# A Tryptophan in the Loop: Fitting a Nanobody to a DUF3891 Protein

A tryptophan sits in a surface loop of this target, offering a binder something broad, flat and greasy to lean on. The target is a DUF3891 domain-containing protein from the bacterium Hymenobacter, and the binder is a nanobody, a single antibody domain that makes contact mainly through three loops, CDR1 to CDR3. Every structure and outcome here is computed, not measured: the effect of each change is inferred from how favorably a prediction model rates the interface.

Target sequence: MIVRATPSSFICIAQHEHAQVSGQLAEHWQLPYFEGVARRPEVLLAIQEHDRAWIPLDAEPLWNEQAQAPHSFLDYPPAARLQHYQQGITEVEQQAPYAGLLCSLHYTSFPELAKHPLGLQFLAIEAERQQRLKQELQLTDAAQTATLEFHKRLLRFADNLSLYLCLNEPGTSKAQEHPWYQAGIPFSDYFSFTHQQLVQVEWPTRHQMHIHPSPFADAFAVSLRYQELPKARLAAVGLGQCFAEAPVEELEVWVHSGQA

Starting nanobody sequence: QVQLVESGGGSVQAGGSLRLSCAASGSRAGISVVAWFRQAPGKGREGVAVINGGRIYSDAVKGRFTISQDNAKNTLYLQMNSLKPEDTAMYYCAAGNYRFFFDDVFDEEEYDYWGQGTQVTVSS

Backbone model:
């Protein structure tokens, strides 16, 4: 669950809804900038499904007593999270082996995993899955390895751009942005269209976002589904009931290529 | 690599106030959490305040200290009010690059980058 606090409420976004936004963004990637186009359906599947592991966890959110907020994806109990990651990657693999490989590569890319015994166990299990899938898919030469890296990076970019939409208040100023985006979209300077500069995002109004440099051609809309939990209601009825009764709302954001 | 430099430490009487600053320079790519820690003489290093989407405070400072940041200036702040002699410590700025916590947000092992510290001394 992505959780953003306001003075009066918590804005809660299911990880799977964020993954759907990631897929909406990736669908607009211009074909001249898309390496390995033959794999595009599997790449898009991986992107839109990359957080499906969270579906059962986000259906029943947990209270974080230390933060006085619902647990977010950042602080969710690690044993349950990593177990569900393995299951979610398996579910994507069953739909398409290449998509499962991309999701495994994505979840194993976080450097903090190597700092904890549970993370090391997860890395070892997923390394075995990745080796098996690379053999089954015959991904052994330098060109295929480079294409796989490109698709992994495309997933990372779509994920980070979707999280920009989820972690910031709509219409946020550059001064108030979540710290992750202070320098630009993380790791985005990998792509040739950037000329080794980080992609910058501006969100001048609730419904209008600007991105530069951009892999997109025309302006397009994405839709983000969320729930708002009023703190007063949460205090009155508890997290479970407050979450179950909160209506699902939608935010439409137009994505424009170029500076605002 | 990000570099962190604290400033604003000094001596103050009990009940007084100080504001610490932490200037960040270098690459901030992947930095997801920023925090203040402190170490009193003869004690272990302990968490004071964290920004991780929200603001989290230790029980010892809750209601007296305020963590904030200015992204345009690449600067983290700790406003310390109603200071007590037990707040005397070396104060450290810290930052981490992670998508999730394995332990408490006040576990220093969750942080990769550290400043040199700034001394705060509160006399009675």
């Amino acid at each position: 669950m992505i959780v953003r606090a306001t003075p009066s409420s918590f804005i809660c976004i299911a990880q799977h809804e964020h993954a759907q936004v990631s897929g909406q963004l990736a669908e607009h990637w211009q074909l001249p900038y898309f390496e390995g186009v033959a794999r595009r359906p599997e790449v898009l599947l991986a992107i839109q499904e990359h957080d499906r592991a969270w579906i059962p966890l986000d259906a029943e959110p947990l209270w974080n007593e230390q933060a006085q907020a619902p647990h977010s994806f950042l602080d969710y109990p690690p044993a349950a999270r990593l177990q569900h990651y393995q299951q979610g990657i398996t579910e994507v693999e069953q739909q398409a082996p290449y998509a499962g490989l991309l999701c495994s590569l994505h979840y194993t890319s976080f450097p903090e995993l190597a700092k904890h015994p549970l993370g090391l166990q997860f890395l070892a299990i997923e390394a075995e899955r990745q080796q098996r899938l690379k053999q089954e898919l015959q991904l052994t030469d330098a060109a295929q390895t480079a294409t796989l890296e490109f698709h992994k990076r495309l997933l990372r970019f779509a994920d980070n751009l979707s999280l920009y939409l989820c972690l910031n208040e709509p219409g946020t100023s550059k001064a108030q942005e979540h710290p992750w985006y202070q320098a630009g979209i993380p790791f985005s300077d990998y792509f040739s269209f950037t000329h080794q500069q980080l992609v910058q995002v501006e969100w001048p109004t609730r419904h209008q976002m600007h991105i530069h440099p951009s892999p997109f051609a025309d302006a397009f809309a994405v839709s983000l589904r969320y729930q708002e939990l009023p703190k007063a209601r949460l205090a009155a009825v508890g997290l479970g009931q407050c979450f179950a009764e909160a209506p699902v709302e939608e935010l439409e954001v137009w994505v424009h290529s170029g500076q605002a | 690599q990000v570099q962190l430099v604290e400033s604003g430490g000094g001596s103050v009487q009990a009940g007084g106030s100080l504001r610490l600053s932490c200037a960040a320079s270098g690459s901030r790519a992947g930095i997801s959490v920023v925090a203040w820690f402190r170490q009193a003489p003869g004690k272990g290093r302990e968490g004071v305040a964290v920004i991780n989407g929200g603001r989290i405070y230790s029980d010892a400072v809750k209601g007296r200290f305020t963590i904030s940041q200015d992204n345009a200036k690449n600067t983290l702040y700790l406003q310390m009010n109603s200071l007590k002699p037990e707040d005397t410590a070396m104060y450290y700025c810290a930052a981490g690059n992670y998508r999730f916590f394995f332990d408490d947000v006040f576990d220093e092992e969750e942080y990769d980058y550290w400043g040199q510290g700034t001394q705060v001394t509160v006399s009675s």

Residues are numbered sequentially along each chain. The tryptophan is Trp180. In the starting model, the binder's Ser32 (CDR1) and Arg99 (CDR3) rest against it, while Phe100 and Phe102 of CDR3 reach a greasy area around the target's Leu74, Pro78, Leu82 and Leu113. Each round mutates the parent sequence, the best design so far. Mutations are carried forward only when the variant is predicted to beat that parent.

## 1. S32Y and R99M

Ser32 touches the target's Trp180 and makes a backbone hydrogen bond to it. Arg99 lies against Phe110 and Trp180, forms a salt bridge with Asp159, and hydrogen-bonds to Glu112 through its backbone. The round makes S32Y and R99M together.

Carrying S32Y and R99M, the binder is predicted to bind better than the parent sequence, so both are kept. Tyr32 keeps the contacts of Ser32. Met99 gives up the salt bridge but now touches Phe73 and Leu74 as well as Phe110 and Trp180. An uncharged, greasy side chain probably suits these neighbors, though the round can't separate the two mutations.

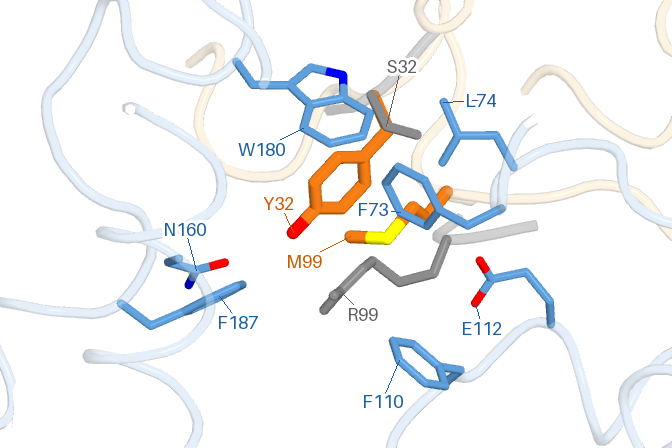
S32Y and R99M, with the old side chains in gray, the new ones in orange, and target residues including Phe73, Leu74, Phe110 and Trp180 in blue. The close-ups each come from a single predicted structure, whose polar contacts are dashed; the discussion ignores those that don't recur across predictions.

## 2. I56Y and F100L

Ile56, in CDR2, sits against the target's Gln66 and Ala67. Phe100, in CDR3, touches Leu74, Arg81, Phe110, Glu112 and Leu113, and its backbone hydrogen-bonds to Glu112. I56Y and F100L are made together.

The double variant is predicted to lose affinity for the target, and the parent sequence stays. Tyr56 actually gains contacts, including hydrogen bonds to Asn64 and Asp75. Leu100, however, keeps only a faint touch on Leu74. Losing the larger aromatic side chain may outweigh the gains at 56, but the pairing leaves that unproven.

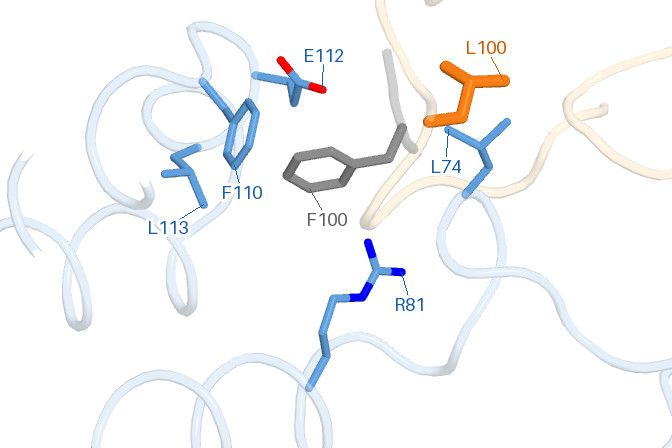
F100L beside the target's Leu74, Arg81, Phe110, Glu112 and Leu113.

## 3. G54L

Gly54, in CDR2, has no side chain beyond a hydrogen and no steady contact with the target. G54L puts a mid-sized greasy group there.

I'd call G54L a winner for binding the target, by a large predicted margin, and it joins the parent sequence. Leu54 now rests against the target's Val3, Arg4 and Ala5, part of a strand that Gly54 left uncovered. The likely reason is simple: a greasy side chain covers surface that glycine could not.

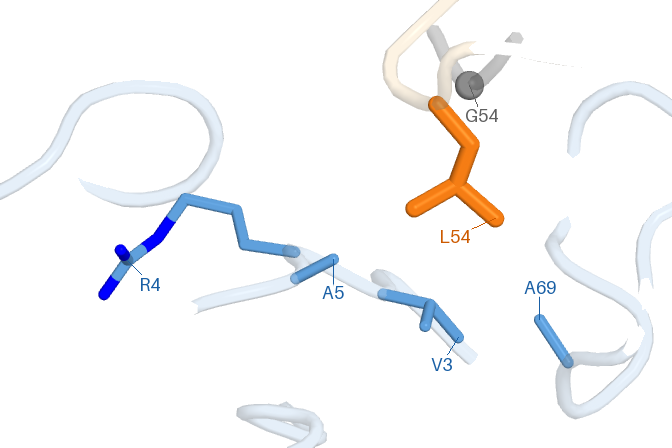
G54L beside the target's Val3, Arg4, Ala5 and Ala69.

## 4. A29L

Ala29, in CDR1, makes no steady contact with the target. A29L swaps this small side chain for a larger, greasier one, much as the previous round did in CDR2.

Carrying A29L, the binder is predicted to bind far worse than the parent sequence, which stays unchanged. The model no longer places the complex reliably, so there are no new contacts to interpret. The extra bulk may disturb CDR1 itself, but the contacts can't confirm that.

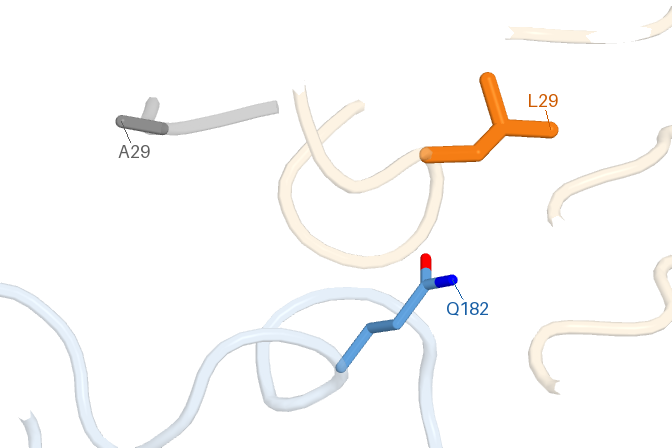
A29L, with the variant laid onto the earlier design's pose, near the target's Gln182.

## 5. N52R, G53V and F101L

Asn52 (CDR2) lies against the target's Leu74, and neighboring Gly53 only grazes His178. In CDR3, Phe101 pairs with Leu74 through a backbone-to-backbone hydrogen bond. The round combines N52R, G53V and F101L.

The triple variant is predicted to gain affinity for the target, and all three mutations are kept. Arg52 still touches Leu74 and adds a backbone hydrogen bond to His178. Val53 meets Leu74, Leu167, His178 and Trp180. Leu101 keeps its backbone pairing and also touches Asp75. Greasy contact from Val53 is a plausible contributor, but no single mutation can claim the gain.

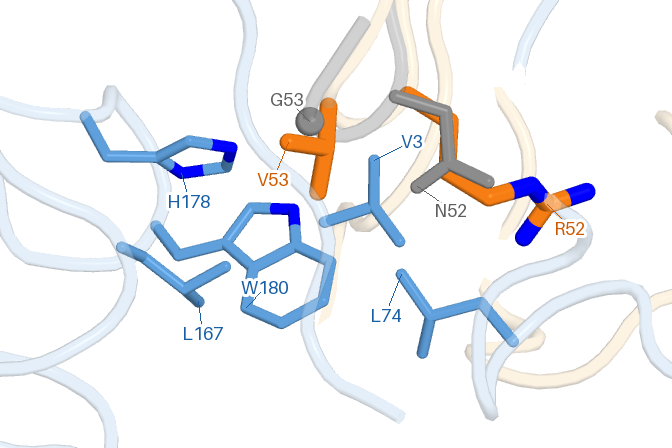
N52R and G53V beside the target's Val3, Leu74, Leu167, His178 and Trp180.

## 6. A29L on the new parent

A29L returns, now alongside the CDR2 and CDR3 changes of the previous round. Ala29 still has no steady contact with the target.

I'd call A29L a loser for binding the target, with a large predicted drop, and Ala29 stays. Again the model finds no dependable placement for the binder. The altered surroundings do not rescue the mutation. Excess bulk at 29 remains a reasonable guess, not something the contacts show.

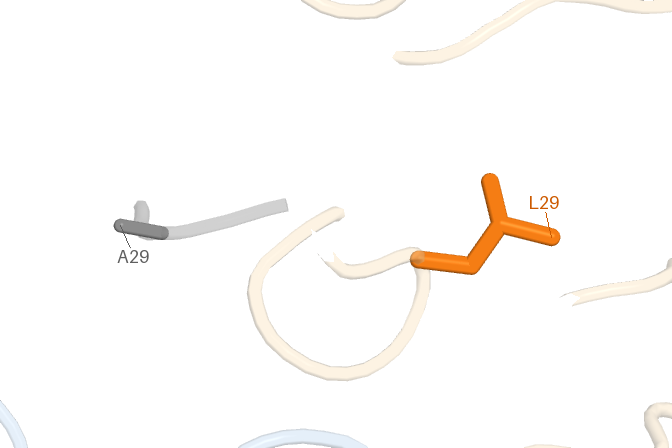
A29L, with the variant laid onto the earlier design's pose and no target residue close enough to be drawn.

## 7. F102G

Phe102, in CDR3, sits among the target's Pro78, Leu82, Glu112, Leu113 and His116. F102G removes the whole aromatic side chain.

Carrying F102G, the binder is predicted to bind far worse than the parent sequence, so Phe102 stays. The model loses its trustworthy placement of the complex. The probable reason is the loss of a large greasy group from a largely greasy part of the target, with nothing to replace it.

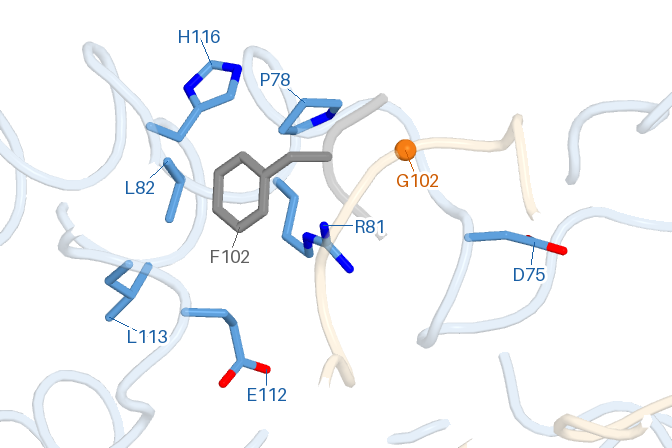
F102G beside the target's Pro78, Leu82, Glu112, Leu113 and His116.

## 8. I31A

Ile31, in CDR1, makes only slight contact with the target's Trp180. I31A trims it to a smaller side chain.

The I31A variant is predicted to lose affinity for the target, and the parent sequence stands. Ala31 now sits against Trp180, but its neighbor Tyr32 loses both its contact and its backbone hydrogen bond there. Arg52 gains a hydrogen bond to the backbone of Leu74 while losing its packing against that residue. Ile31 may matter mainly by helping to hold Tyr32 in position.

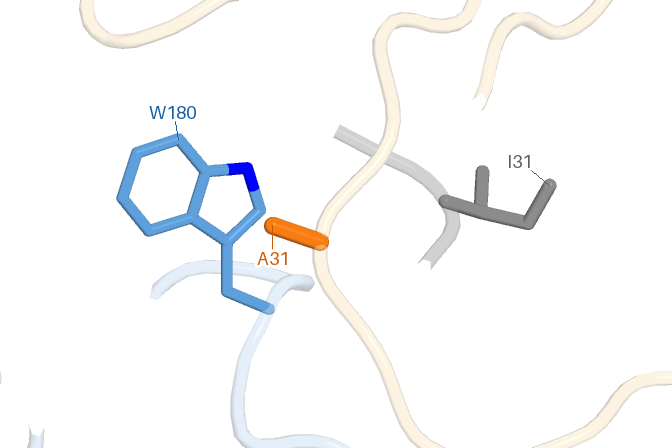
I31A beside the target's Trp180, with the old binder laid onto the new pose.

## 9. F100W

In the current parent, Phe100 touches the target's Phe73, Leu74, Arg81, Phe110 and Glu112, and its backbone hydrogen-bonds to Glu112. F100W keeps an aromatic side chain but makes it larger.

I'd call F100W a loser for binding the target, on the model's prediction, and Phe100 stays. Trp100 keeps the backbone hydrogen bond and reaches Tyr85, Tyr107 and Leu113, but gives up Phe73 and Leu74. The larger ring system seems to fit less well here, despite its new contacts.

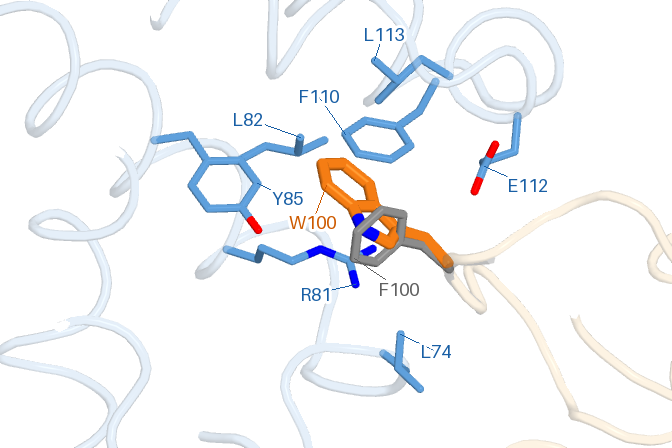
F100W beside the target's Leu74, Arg81, Tyr85, Phe110, Glu112 and Leu113.

## 10. I56L

Ile56 still rests on the target's Gln66 and Ala67. I56L keeps the same number of carbons but moves the branch point further from the backbone.

Carrying I56L, the binder is predicted to bind far worse than the parent sequence, and Ile56 stays. Leu56 touches the same two residues. Elsewhere in CDR2, Arg52 loses Leu74 and Leu54 loses Arg4. The changed shape may unsettle the loop, but these contacts don't fully explain so large a drop.

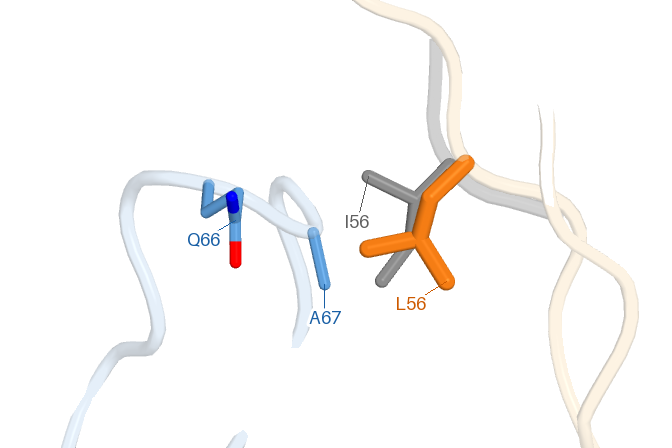
I56L beside the target's Gln66 and Ala67.

## 11. I56V

The same position now gets I56V. Valine is slightly smaller than isoleucine but keeps the branch next to the backbone. Ile56 has the same two partners as before, Gln66 and Ala67.

The I56V variant is predicted to keep the affinity of the parent sequence. With no gain, the mutation isn't carried forward. Val56 touches the same two target residues, so the lost carbon seems to matter little.

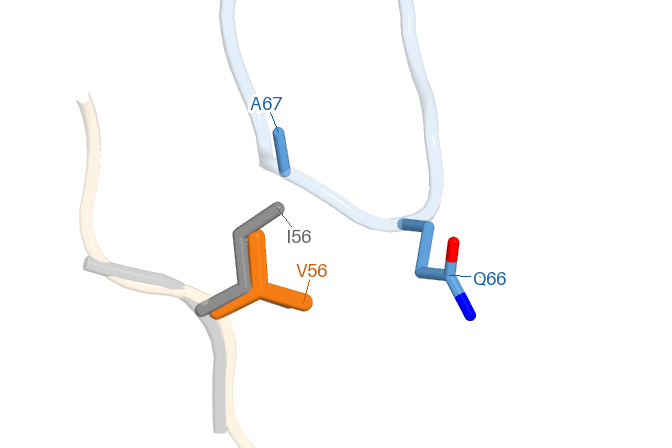
I56V beside the target's Gln66 and Ala67.

## 12. F102S

Phe102 is still lodged among Pro78, Leu82, Glu112, Leu113 and His116 of the target. F102S offers a small, polar side chain instead.

I'd call F102S a loser for binding the target, with a large predicted drop, and Phe102 stays. The complex again lacks a reliable modelled placement. Serine is probably too small and too polar to stand in for phenylalanine among these neighbors.

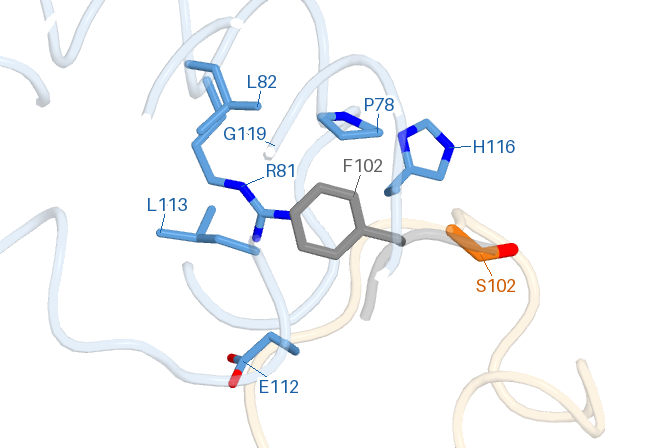
F102S beside the target's Pro78, Leu82, Glu112, Leu113 and His116.

## 13. A29L, F100L and D103V

This round combines A29L, F100L and D103V. Ala29 has no steady target contact, Phe100 has the broad contacts described in round 9, and Asp103, in CDR3, only skims the target's His116.

Carrying all three, the binder is predicted to bind far worse than the parent sequence, and none is kept. No dependable placement emerges. A29L alone already had this effect, so the round says little about F100L or D103V.

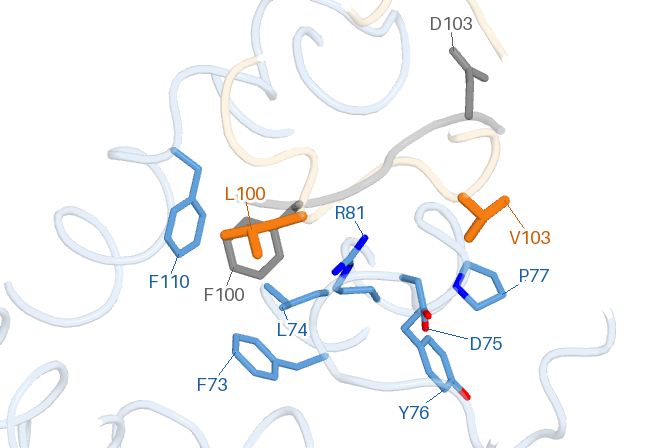
F100L and D103V beside target residues including Phe73, Leu74, Asp75, Arg81 and Phe110.

## 14. R55P

Arg55, in CDR2, makes no steady contact with the target. R55P removes a long, charged side chain and introduces the most conformationally restricted residue.

The R55P variant is predicted to gain affinity for the target, and Pro55 joins the parent sequence. Its only new contact is a light one with Ala67, too little to explain the gain. A stiffer CDR2 loop is one possible reason.

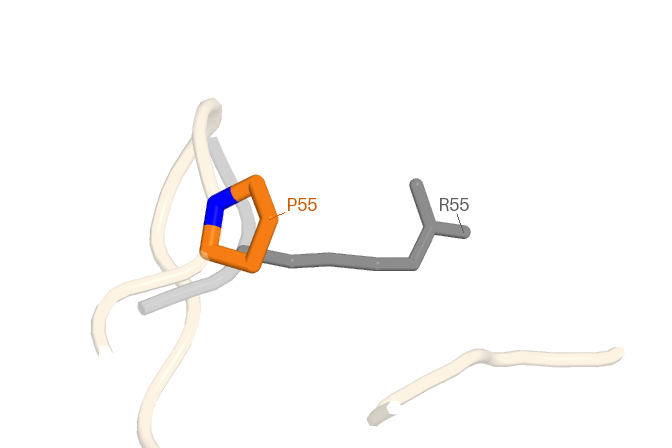
R55P, with no target residue close enough to be drawn.

## 15. Y98G

Tyr98, in CDR3, lies against the target's Pro111, Glu112 and Lys115, and hydrogen-bonds to Lys115. Y98G removes the side chain.

I'd call Y98G a loser for binding the target, on the model's prediction, and Tyr98 stays. Gly98 keeps only a trace of contact with Glu112. The binder's Asp112 picks up a salt bridge with Lys115, but CDR2 loses contacts with Arg4 and His178. The missing aromatic and polar contacts of Tyr98 probably cost more than the salt bridge returns.

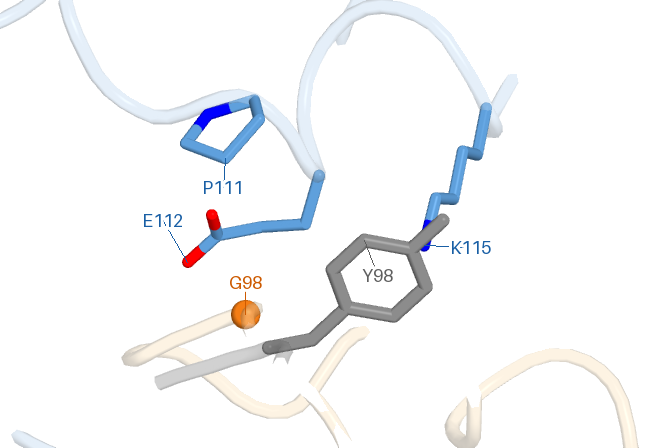
Y98G beside the target's Pro111, Glu112 and Lys115.

## The final sequence

The best design is the parent that emerged from round 14. It carries S32Y, N52R, G53V, G54L, R55P, R99M and F101L, and is predicted to bind far better than the starting nanobody.

Final nanobody sequence: QVQLVESGGGSVQAGGSLRLSCAASGSRAGIYVVAWFRQAPGKGREGVAVIRVLPIYSDAVKGRFTISQDNAKNTLYLQMNSLKPEDTAMYYCAAGNYMFLFDDVFDEEEYDYWGQGTQVTVSS

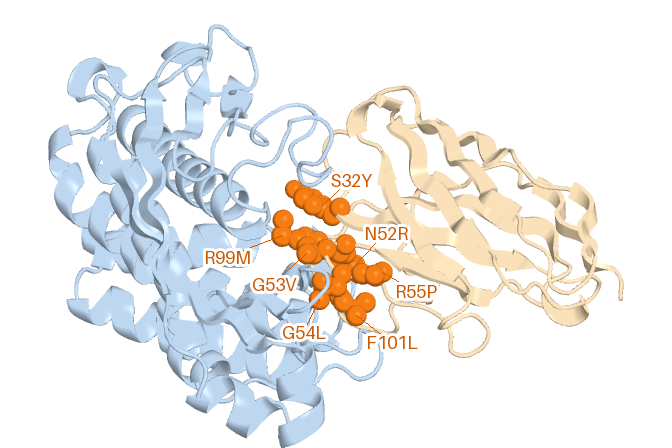
The whole final complex, with the target in pale blue, the binder in pale orange, and the side chains that differ from the start as orange spheres.

## What this target wants from a binder

The predictions favor a CDR3 with well-fitted aromatic residues. Position 102 needs a large greasy side chain among Pro78, Leu82 and Leu113; glycine and serine both fail badly there. Position 100 favors phenylalanine over tryptophan, while leucine was tried only in combinations that did poorly. Tyrosine suits position 98, where it can use both its ring and its hydrogen bond to Lys115.

In CDR2, leucine at 54 is the clearest single gain, covering Val3, Arg4 and Ala5. Position 56 favors isoleucine or valine, branched next to the backbone, over leucine. Proline at 55 helps without much contact of its own.

Around Trp180, the predictions favor Tyr32 with Met99, and Val53 with Arg52 and Leu101, but these were tested as groups, so their separate shares are unknown. Ile31 is worth keeping even though it hardly meets the target. Above all, avoid leucine at 29, and avoid cutting back the CDR3 aromatics. A residue without target contacts, like Ala29, can still be one the design can't afford to change.